User: How can a small helical binder cover a surface where greasy side chains lie among charged and polar ones? My target is a corrinoid adenosyltransferase from Mycoplasmatota.

Target sequence: MNYYTRTGDQMTTSVITKRVYKNHPLVECLGTIDELQSHLMLCTHYVDEKKQDLLKNLAASFFSYSADLIGVGSCRMTEDNVLALEKSVDEISQTLPKQQGFLLPGTTLANAQIHIARTVARRLERTLVTYARKKTIPAVLLKYINRVSDLLYVLARSVE

Starting minibinder: MRHNSKKKLREKLEEAMEVYKEMEKEMRKDLDNTSSDDDDDIVELVAIIDFLEEQLKRIESLMKQ

Modelled complex:
């Protein structure tokens, strides 16, 4: 049994003659979205059912997000999606004690995993800004990912 | 409430799957019609198609949970 195939190598070799492909800004955005979704789903194994539902729905929202980023057809992300994130941030924030000093990320396994997802969300935002210099993207996409970072911060605080 | 939340997630996943299948079909048509002289368009189309296929696998996996 072979644990690898050369089919992927042939596609990579064909595209590698155009060395820009792997570093293309859109490819970076799409790959970072895929990575973020993986980390969000990983987090579900460390939190209660209500937070699992929140994280699963957040991960699923990036299917629509990616479709809008690619830009074929219609824009599916709206300001209402951003408002829903803001509501979640506010609701979770109301449950947190006042922060009195610097908090180190990673105080628990759940907190650590959510902070990793947060840093990936912040990287997605940077790659989107880079892509946006080349292509116009819907403004709601930048608002959404910025708010996702805020949501993940308060969620990490809630599981310390 | 949890049953309603799972139903809404499944509906989102089913909708995403239909959107991605249609997008892949359209992107493959565009790739077939794209001149070999348009290198940047070819690179983007190939990358998008690869991404859509991987995302379809993720949707199907999530629906089995």
């Amino acid at each position: 049994m072979n644990y690898y195939t050369r089919t992927g190598d042939q596609m990579t070799t064909s595209v590698i003659t155009k060395r820009v492909y792997k570093n293309h800004p859109l490819v970076e955005c799409l790959g970072t979205i895929d990575e973020l979704q993986s980390h969000l789903m990983l987090c579900t194994h460390y939190v209660d059912e209500k937070k699992q539902d929140l994280l699963k729905n957040l991960a699923a929202s990036f299917f629509s997000y990616s479709a809008d980023l690619i830009g074929v057809g219609s824009c599916r992300m709206t300001e209402d999606n951003v408002l829903a994130l803001e509501k979640s941030v506010d609701e979770i924030s109301q449950t947190l004690p006042k922060q009195q000093g610097f908090l180190l990320p990673g105080t628990t396994l759940a907190n650590a995993q959510i902070h990793i997802a947060r840093t990936v969300a912040r990287r997605l935002e940077r790659t989107l800004v880079t892509y946006a210099r080349k292509k116009t993207i819907p403004a709601v996409l930048l608002k959404y990912i910025n708010r996702v970072s805020d949501l993940l911060y308060v969620l990490a605080r809630s599981v310390e | 409430m949890r049953h309603n939340s799972k139903k809404k997630l499944r509906e989102k996943l089913e909708e995403a799957m239909e959107v991605y299948k249609e997008m892949e079909k359209e992107m493959r048509k565009d790739l077939d019609n794209t001149s070999s002289d348009d290198d940047d368009d070819i690179v983007e189309l190939v990358a998008i198609i690869d991404f859509l296929e991987e995302q379809l696998k993720r949707i199907e996996s999530l629906m089995k949970q």

Model: It has to bury hydrophobic surface without stranding polar groups away from water. Here two binder helices lie against a mostly helical site. The binder's Leu13, Ala16, Tyr20 and Ile59 gather around the target's Phe63, while its Phe51 rests on target Leu30 and Ser66. Nearby, binder Gln55 and Arg58 meet a polar patch formed by the target's Asp34, Gln37 and Ser38.

All structures and outcomes here are computed predictions, untested by experiment. Each design is compared with its parent, the best design so far.

User: What happens if the binder changes glutamate 15 to aspartate and phenylalanine 51 to isoleucine?

Model: The pair is predicted to be severely damaging. Asp15 loses the salt bridge to target Arg76, and Ile51 keeps target Leu30 but trades Ser66 for Val27. The binder shifts, and its Arg58 gives up hydrogen bonds to the target's Ser38 and Asp34 backbone while gaining one to Gln37. Either change could be responsible, and neither is kept.

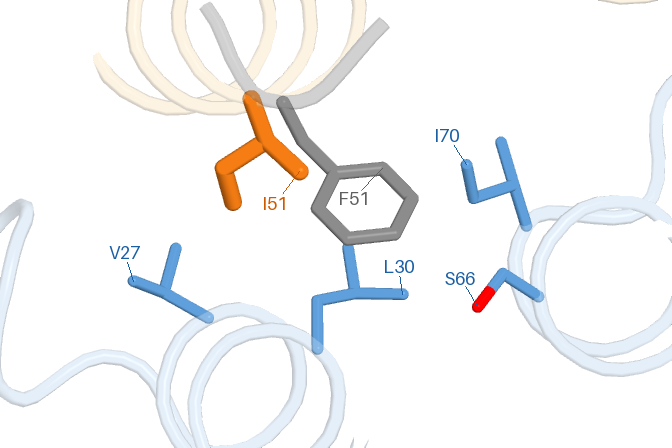
Phenylalanine 51 to isoleucine beside target Val27, Leu30, Ser66 and Ile70, with the old side chain gray, the new one orange and target residues blue. The close-ups each come from a single predicted structure, whose polar contacts are dashed; the description keeps to bonds found in a majority of the models.

User: What about glutamate 44 to leucine with arginine 58 to isoleucine?

Model: This is predicted to be tolerated, with no net gain, so the parent stays. Leu44 lies against target His24 instead of hydrogen bonding to it. Ile58 still touches target Phe63 but lacks arginine's salt bridge and hydrogen bonds with Asp34 and Ser38. Those polar links may do little more than repay the cost of shedding water.

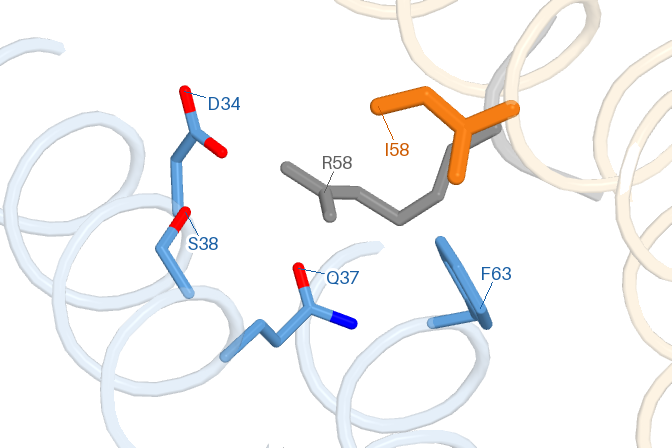
Arginine 58 to isoleucine, with target Asp34, Gln37, Ser38 and Phe63.

User: And tyrosine 20 to lysine with aspartate 39 to tyrosine?

Model: These are predicted to be very damaging and are dropped. The binder can no longer be placed reliably, so its new contacts are unknown. In the parent, Tyr20 presses against target Phe63 and hydrogen bonds to its backbone, whereas Asp39 only grazes target Lys18. Replacing that ring with a flexible, charged chain is a plausible cause.

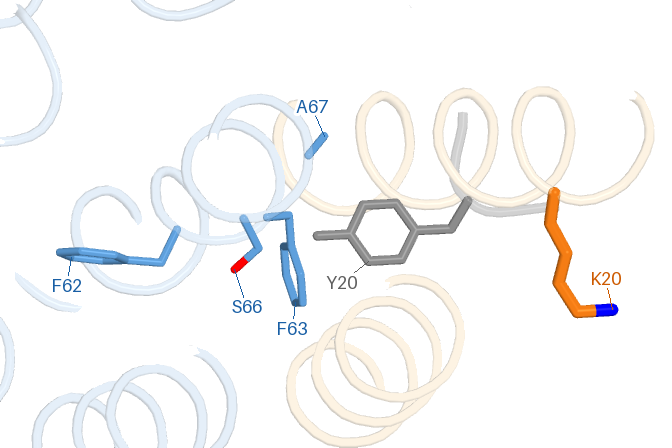
Tyrosine 20 to lysine, laid onto the parent's pose, near target Phe62, Phe63, Ser66 and Ala67.

User: How do phenylalanine 51 to tyrosine and isoleucine 59 to valine fare?

Model: They are predicted to be strongly damaging, leaving no trustworthy binding arrangement, and the parent stands. Tyrosine adds a hydroxyl to a ring that sits against target Leu30, and valine trims a side chain touching target Phe63. Crowding, a buried hydroxyl or looser packing could each contribute.

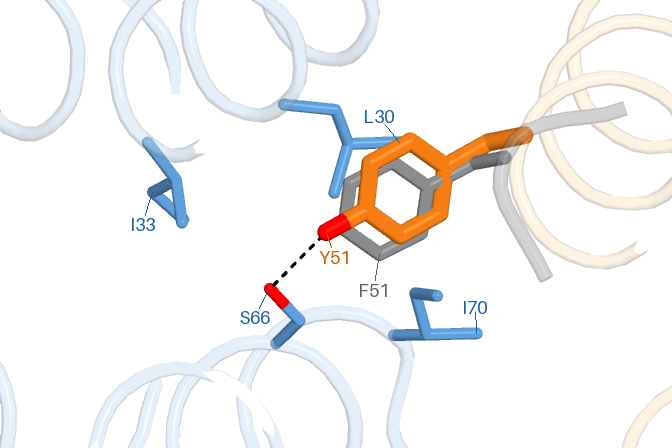
Phenylalanine 51 to tyrosine, with target Leu30, Ile33, Ser66 and Ile70.

User: What of aspartate 39 to glycine plus glutamine 55 to tyrosine?

Model: That combination is predicted to be severely damaging and is discarded. The parent's Gln55 hydrogen bonds to target Gln37 and touches Phe63, and a bulky ring may not fit there. Glycine could also loosen the second helix. With no dependable placement of the binder, both remain guesses.

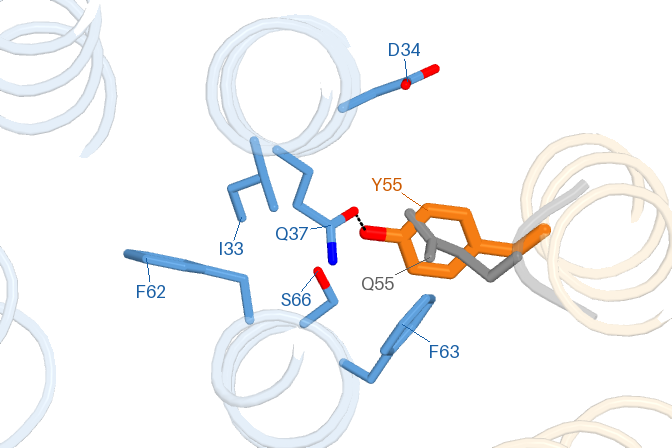
Glutamine 55 to tyrosine amid target Ile33, Asp34, Gln37, Phe62, Phe63 and Ser66.

User: Suppose the changes are alanine 47 to lysine and isoleucine 59 to valine.

Model: They are predicted to be tolerated, about level with the parent, which remains. Lys47 leans on target Val27, which alanine hardly reaches, and Val59 still meets target Phe63, though binder Glu44 loses its hydrogen bond to target His24. Since valine is acceptable here, Tyr51 becomes the likelier culprit in the earlier pairing.

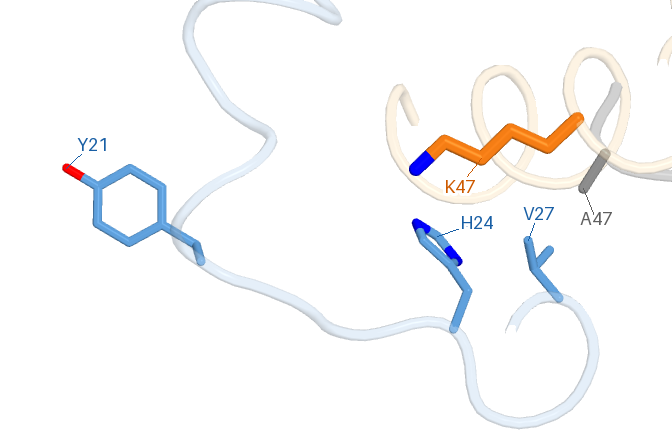
Alanine 47 to lysine, near target Tyr21, His24 and Val27.

User: How about aspartate 39 to glutamine and isoleucine 59 to leucine?

Model: The predicted effect is neutral: both are tolerated, and neither is adopted. Leu59 maintains contact with target Phe63, while Gln39 has no lasting partner. This hints that the earlier designs altering position 39 suffer mainly from Lys20 and Tyr55, although glutamine cannot speak for tyrosine or glycine.

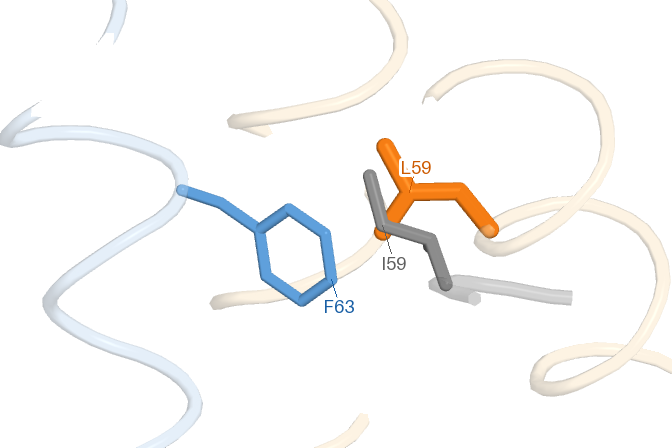
Isoleucine 59 to leucine beside target Phe63.

User: What comes of glutamate 15 to aspartate with tyrosine 20 to histidine?

Model: This pair is predicted to be advantageous, and the design becomes the parent. His20 preserves both the packing against target Phe63 and the hydrogen bond to its backbone, using a smaller ring. Asp15 lets go of target Arg76, and binder Glu44 loses its bond to target His24, so the contacts do not explain the gain. Asp15's presence here does point to Ile51 as the problem in the first design.

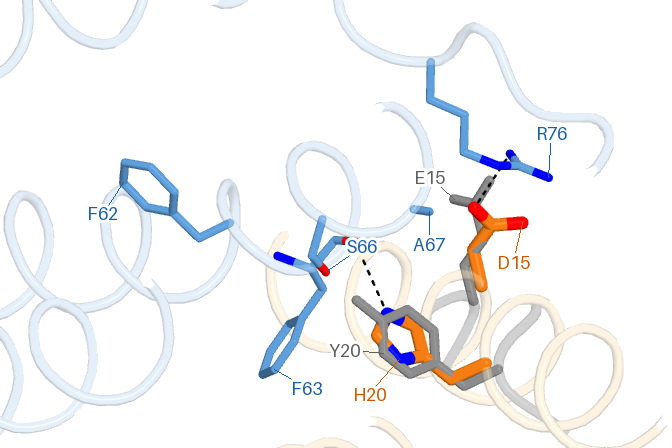
Tyrosine 20 to histidine and glutamate 15 to aspartate, with target Phe62, Phe63, Ser66, Ala67 and Arg76.

User: From that parent, what do leucine 9 to arginine and leucine 52 to isoleucine do?

Model: They are predicted to be advantageous, and both carry forward. Leu9 simply touches target Asn57. Arg9 hydrogen bonds to it, forms a salt bridge with target Asp53 and lies along Lys56 and Ala60, despite the lysine's like charge. Position 52 only brushes target Ile70 either way.

Elsewhere, binder Leu62 moves from target Phe63 to Lys56 and Ala60, and binder Phe51 gains target Asp34. Arginine's long stem and charged tip offer the likelier explanation, but that change is never examined alone.

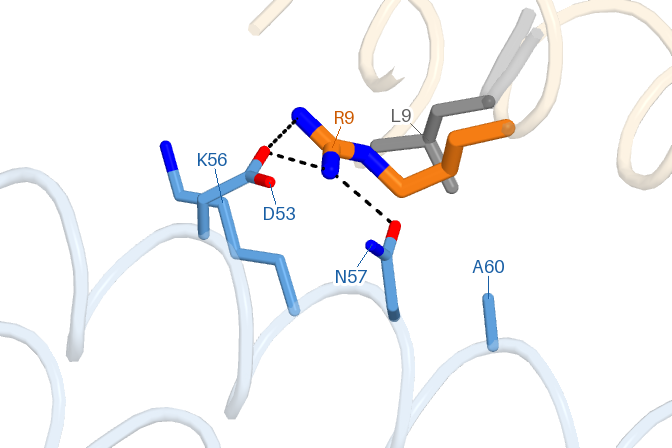
Leucine 9 to arginine, with target Asp53, Lys56, Asn57 and Ala60.

User: And glutamine 55 to leucine with isoleucine 59 to threonine?

Model: Together they are predicted to be highly damaging, so the parent is retained. Leu55 touches target Phe63 but cannot hydrogen bond to Gln37, Thr59 scarcely reaches Phe63, and the binder shifts. The pair may misplace polarity twice, removing it beside a polar patch and adding it beside an aromatic ring.

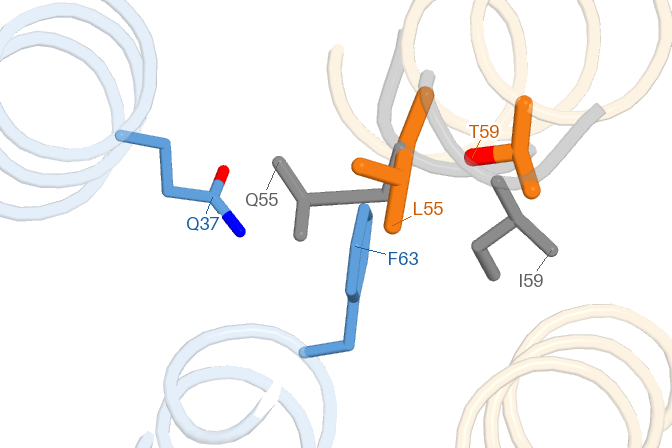
Glutamine 55 to leucine and isoleucine 59 to threonine near target Gln37 and Phe63, with the parent laid onto the new pose.

User: What about aspartate 39 to leucine and phenylalanine 51 to isoleucine?

Model: These are predicted to be severely damaging and are rejected. Position 39 has no stable contact before or after. This parent's Phe51 spans target Leu30, Ile33, Asp34, Ser66 and Ile70, whereas Ile51 reaches only Leu30. Binder Ile48 also leaves target Leu26 and Ile70 for Leu30. Both Ile51 designs fare badly, suggesting that a short, branched chain cannot fill the ring's space.

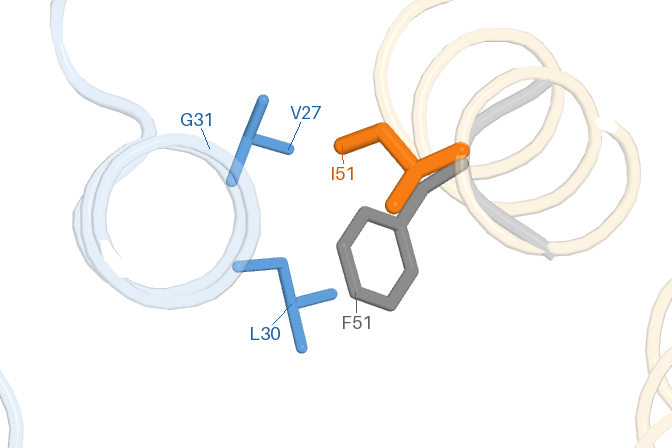
Phenylalanine 51 to isoleucine near target Val27, Leu30 and Gly31, with the parent laid onto the new pose.

User: How does valine 43 to alanine with glutamate 44 to leucine compare?

Model: It is predicted to be tolerated, without displacing the parent. Val43 touches target His24, while Ala43 meets Tyr21 instead. Leu44 settles against His24, which glutamate only skims here. One small contact may simply substitute for another.

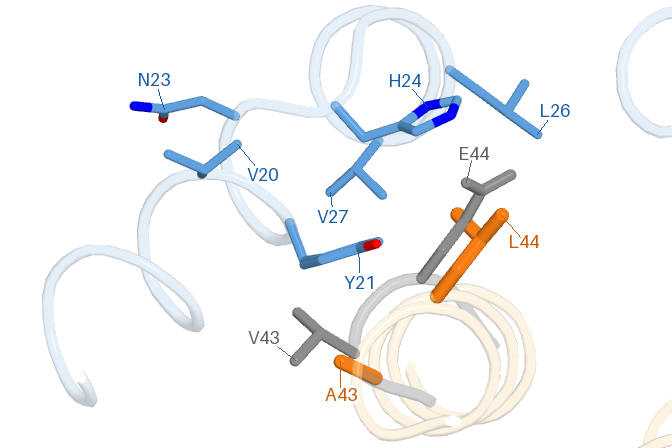
Glutamate 44 to leucine and valine 43 to alanine, with target residues including Tyr21, His24, Leu26 and Val27.

User: And serine 35 to proline with valine 46 to glutamate?

Model: Predicted to be tolerated, these make little difference and are left behind. Neither position 35 in the loop nor 46 in the second helix engages the target steadily, before or after, which probably explains the indifference. Binder Val43 loses target His24 without evident cost.

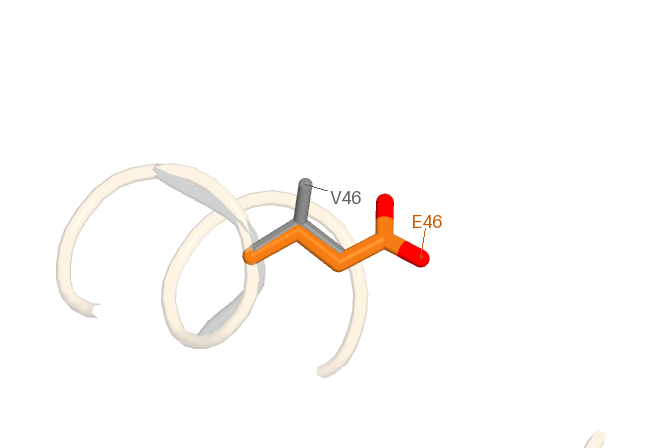
Valine 46 to glutamate, with no target residue close enough to draw.

User: What follows from glutamate 26 to isoleucine and glutamine 55 to asparagine?

Model: The changes are predicted to be tolerated, roughly matching the parent, which stays. Ile26 reaches target Val72, where glutamate has no steady partner. Asn55 keeps target Phe63 and hydrogen bonds to Ser66 instead of Gln37, so a shorter amide seems workable. Losses elsewhere, including binder Ala16 against Phe63, may offset the new packing.

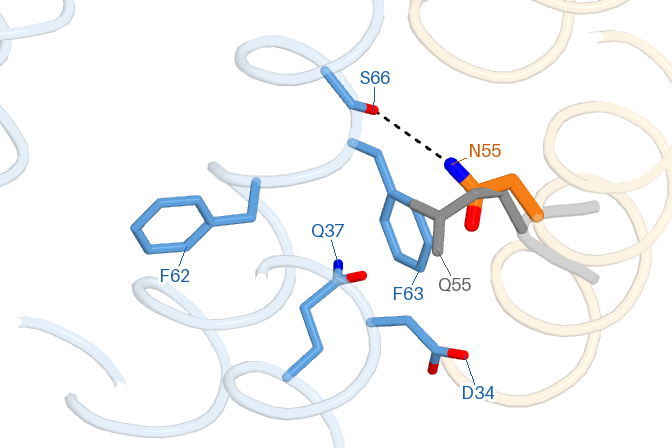
Glutamine 55 to asparagine among target Asp34, Gln37, Phe62, Phe63 and Ser66.

User: What about arginine 2 to tyrosine, with aspartate 15 back to glutamate?

Model: This is predicted to be tolerated but no improvement, so it is not kept. Tyr2 rests on target Lys50, replacing arginine's salt bridge to Glu49. Asp15 does bridge to target Arg76 in this parent, while Glu15 does not. That bridge comes and goes with either acid, so it seems dispensable.

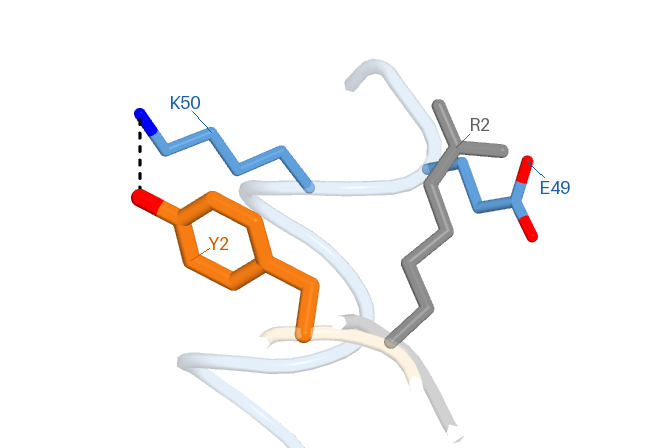
Arginine 2 to tyrosine beside target Glu49 and Lys50.

User: And alanine 16 to methionine with arginine 58 to lysine?

Model: They are predicted to be tolerated, an even trade that leaves the parent in place. Met16 keeps alanine's contact with target Phe63 and extends to Ser64 and Arg76. Lys58, also long and positive, reproduces arginine's polar links to target Asp34 and Ser38 but no longer lies against Gln37.

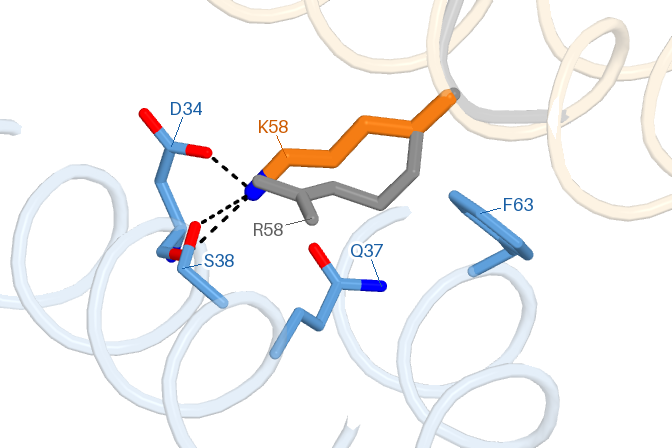
Arginine 58 to lysine, with target Asp34, Gln37, Ser38 and Phe63.

User: Which design is best overall?

Model: It combines leucine 9 to arginine, glutamate 15 to aspartate, tyrosine 20 to histidine and leucine 52 to isoleucine. Together these are predicted to be strongly advantageous over the start, with a confidently modelled interface.

Its sequence is: MRHNSKKKRREKLEDAMEVHKEMEKEMRKDLDNTSSDDDDDIVELVAIIDFIEEQLKRIESLMKQ

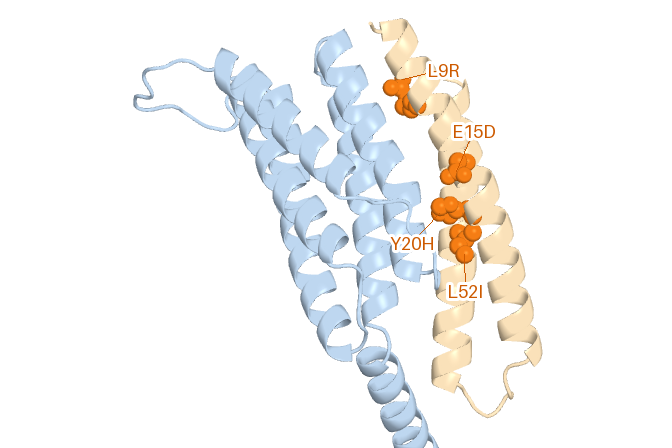
The final complex, with the target pale blue, the binder pale orange and side chains that differ from the start as orange spheres.

User: So what does this target want from a binder?

Model: The predictions favor a hydrophobic center with well-placed polar neighbors. Binder position 51 is best left as phenylalanine, spanning target Leu30, Ile33, Ser66 and Ile70. Binder Leu13, Ala16 and an aliphatic residue at 59 cover target Phe63, while binder Met23 and Ile48 cover Ile70. Position 55 suits an amide, either glutamine or asparagine.

Arginine at 9, facing target Asp53 and Asn57, and histidine at 20 are both favored, though each arrives with a companion change and His20 is not among the final design's steady contacts. Position 58 accepts arginine, lysine or even isoleucine, and positions 2, 15, 43 and 44 allow some variety.

The predictions argue against isoleucine or tyrosine at 51, lysine at 20, tyrosine at 55, and leucine at 55 combined with threonine at 59. Each of those warnings is inferred from paired changes, and the one against isoleucine at 51 has the most support.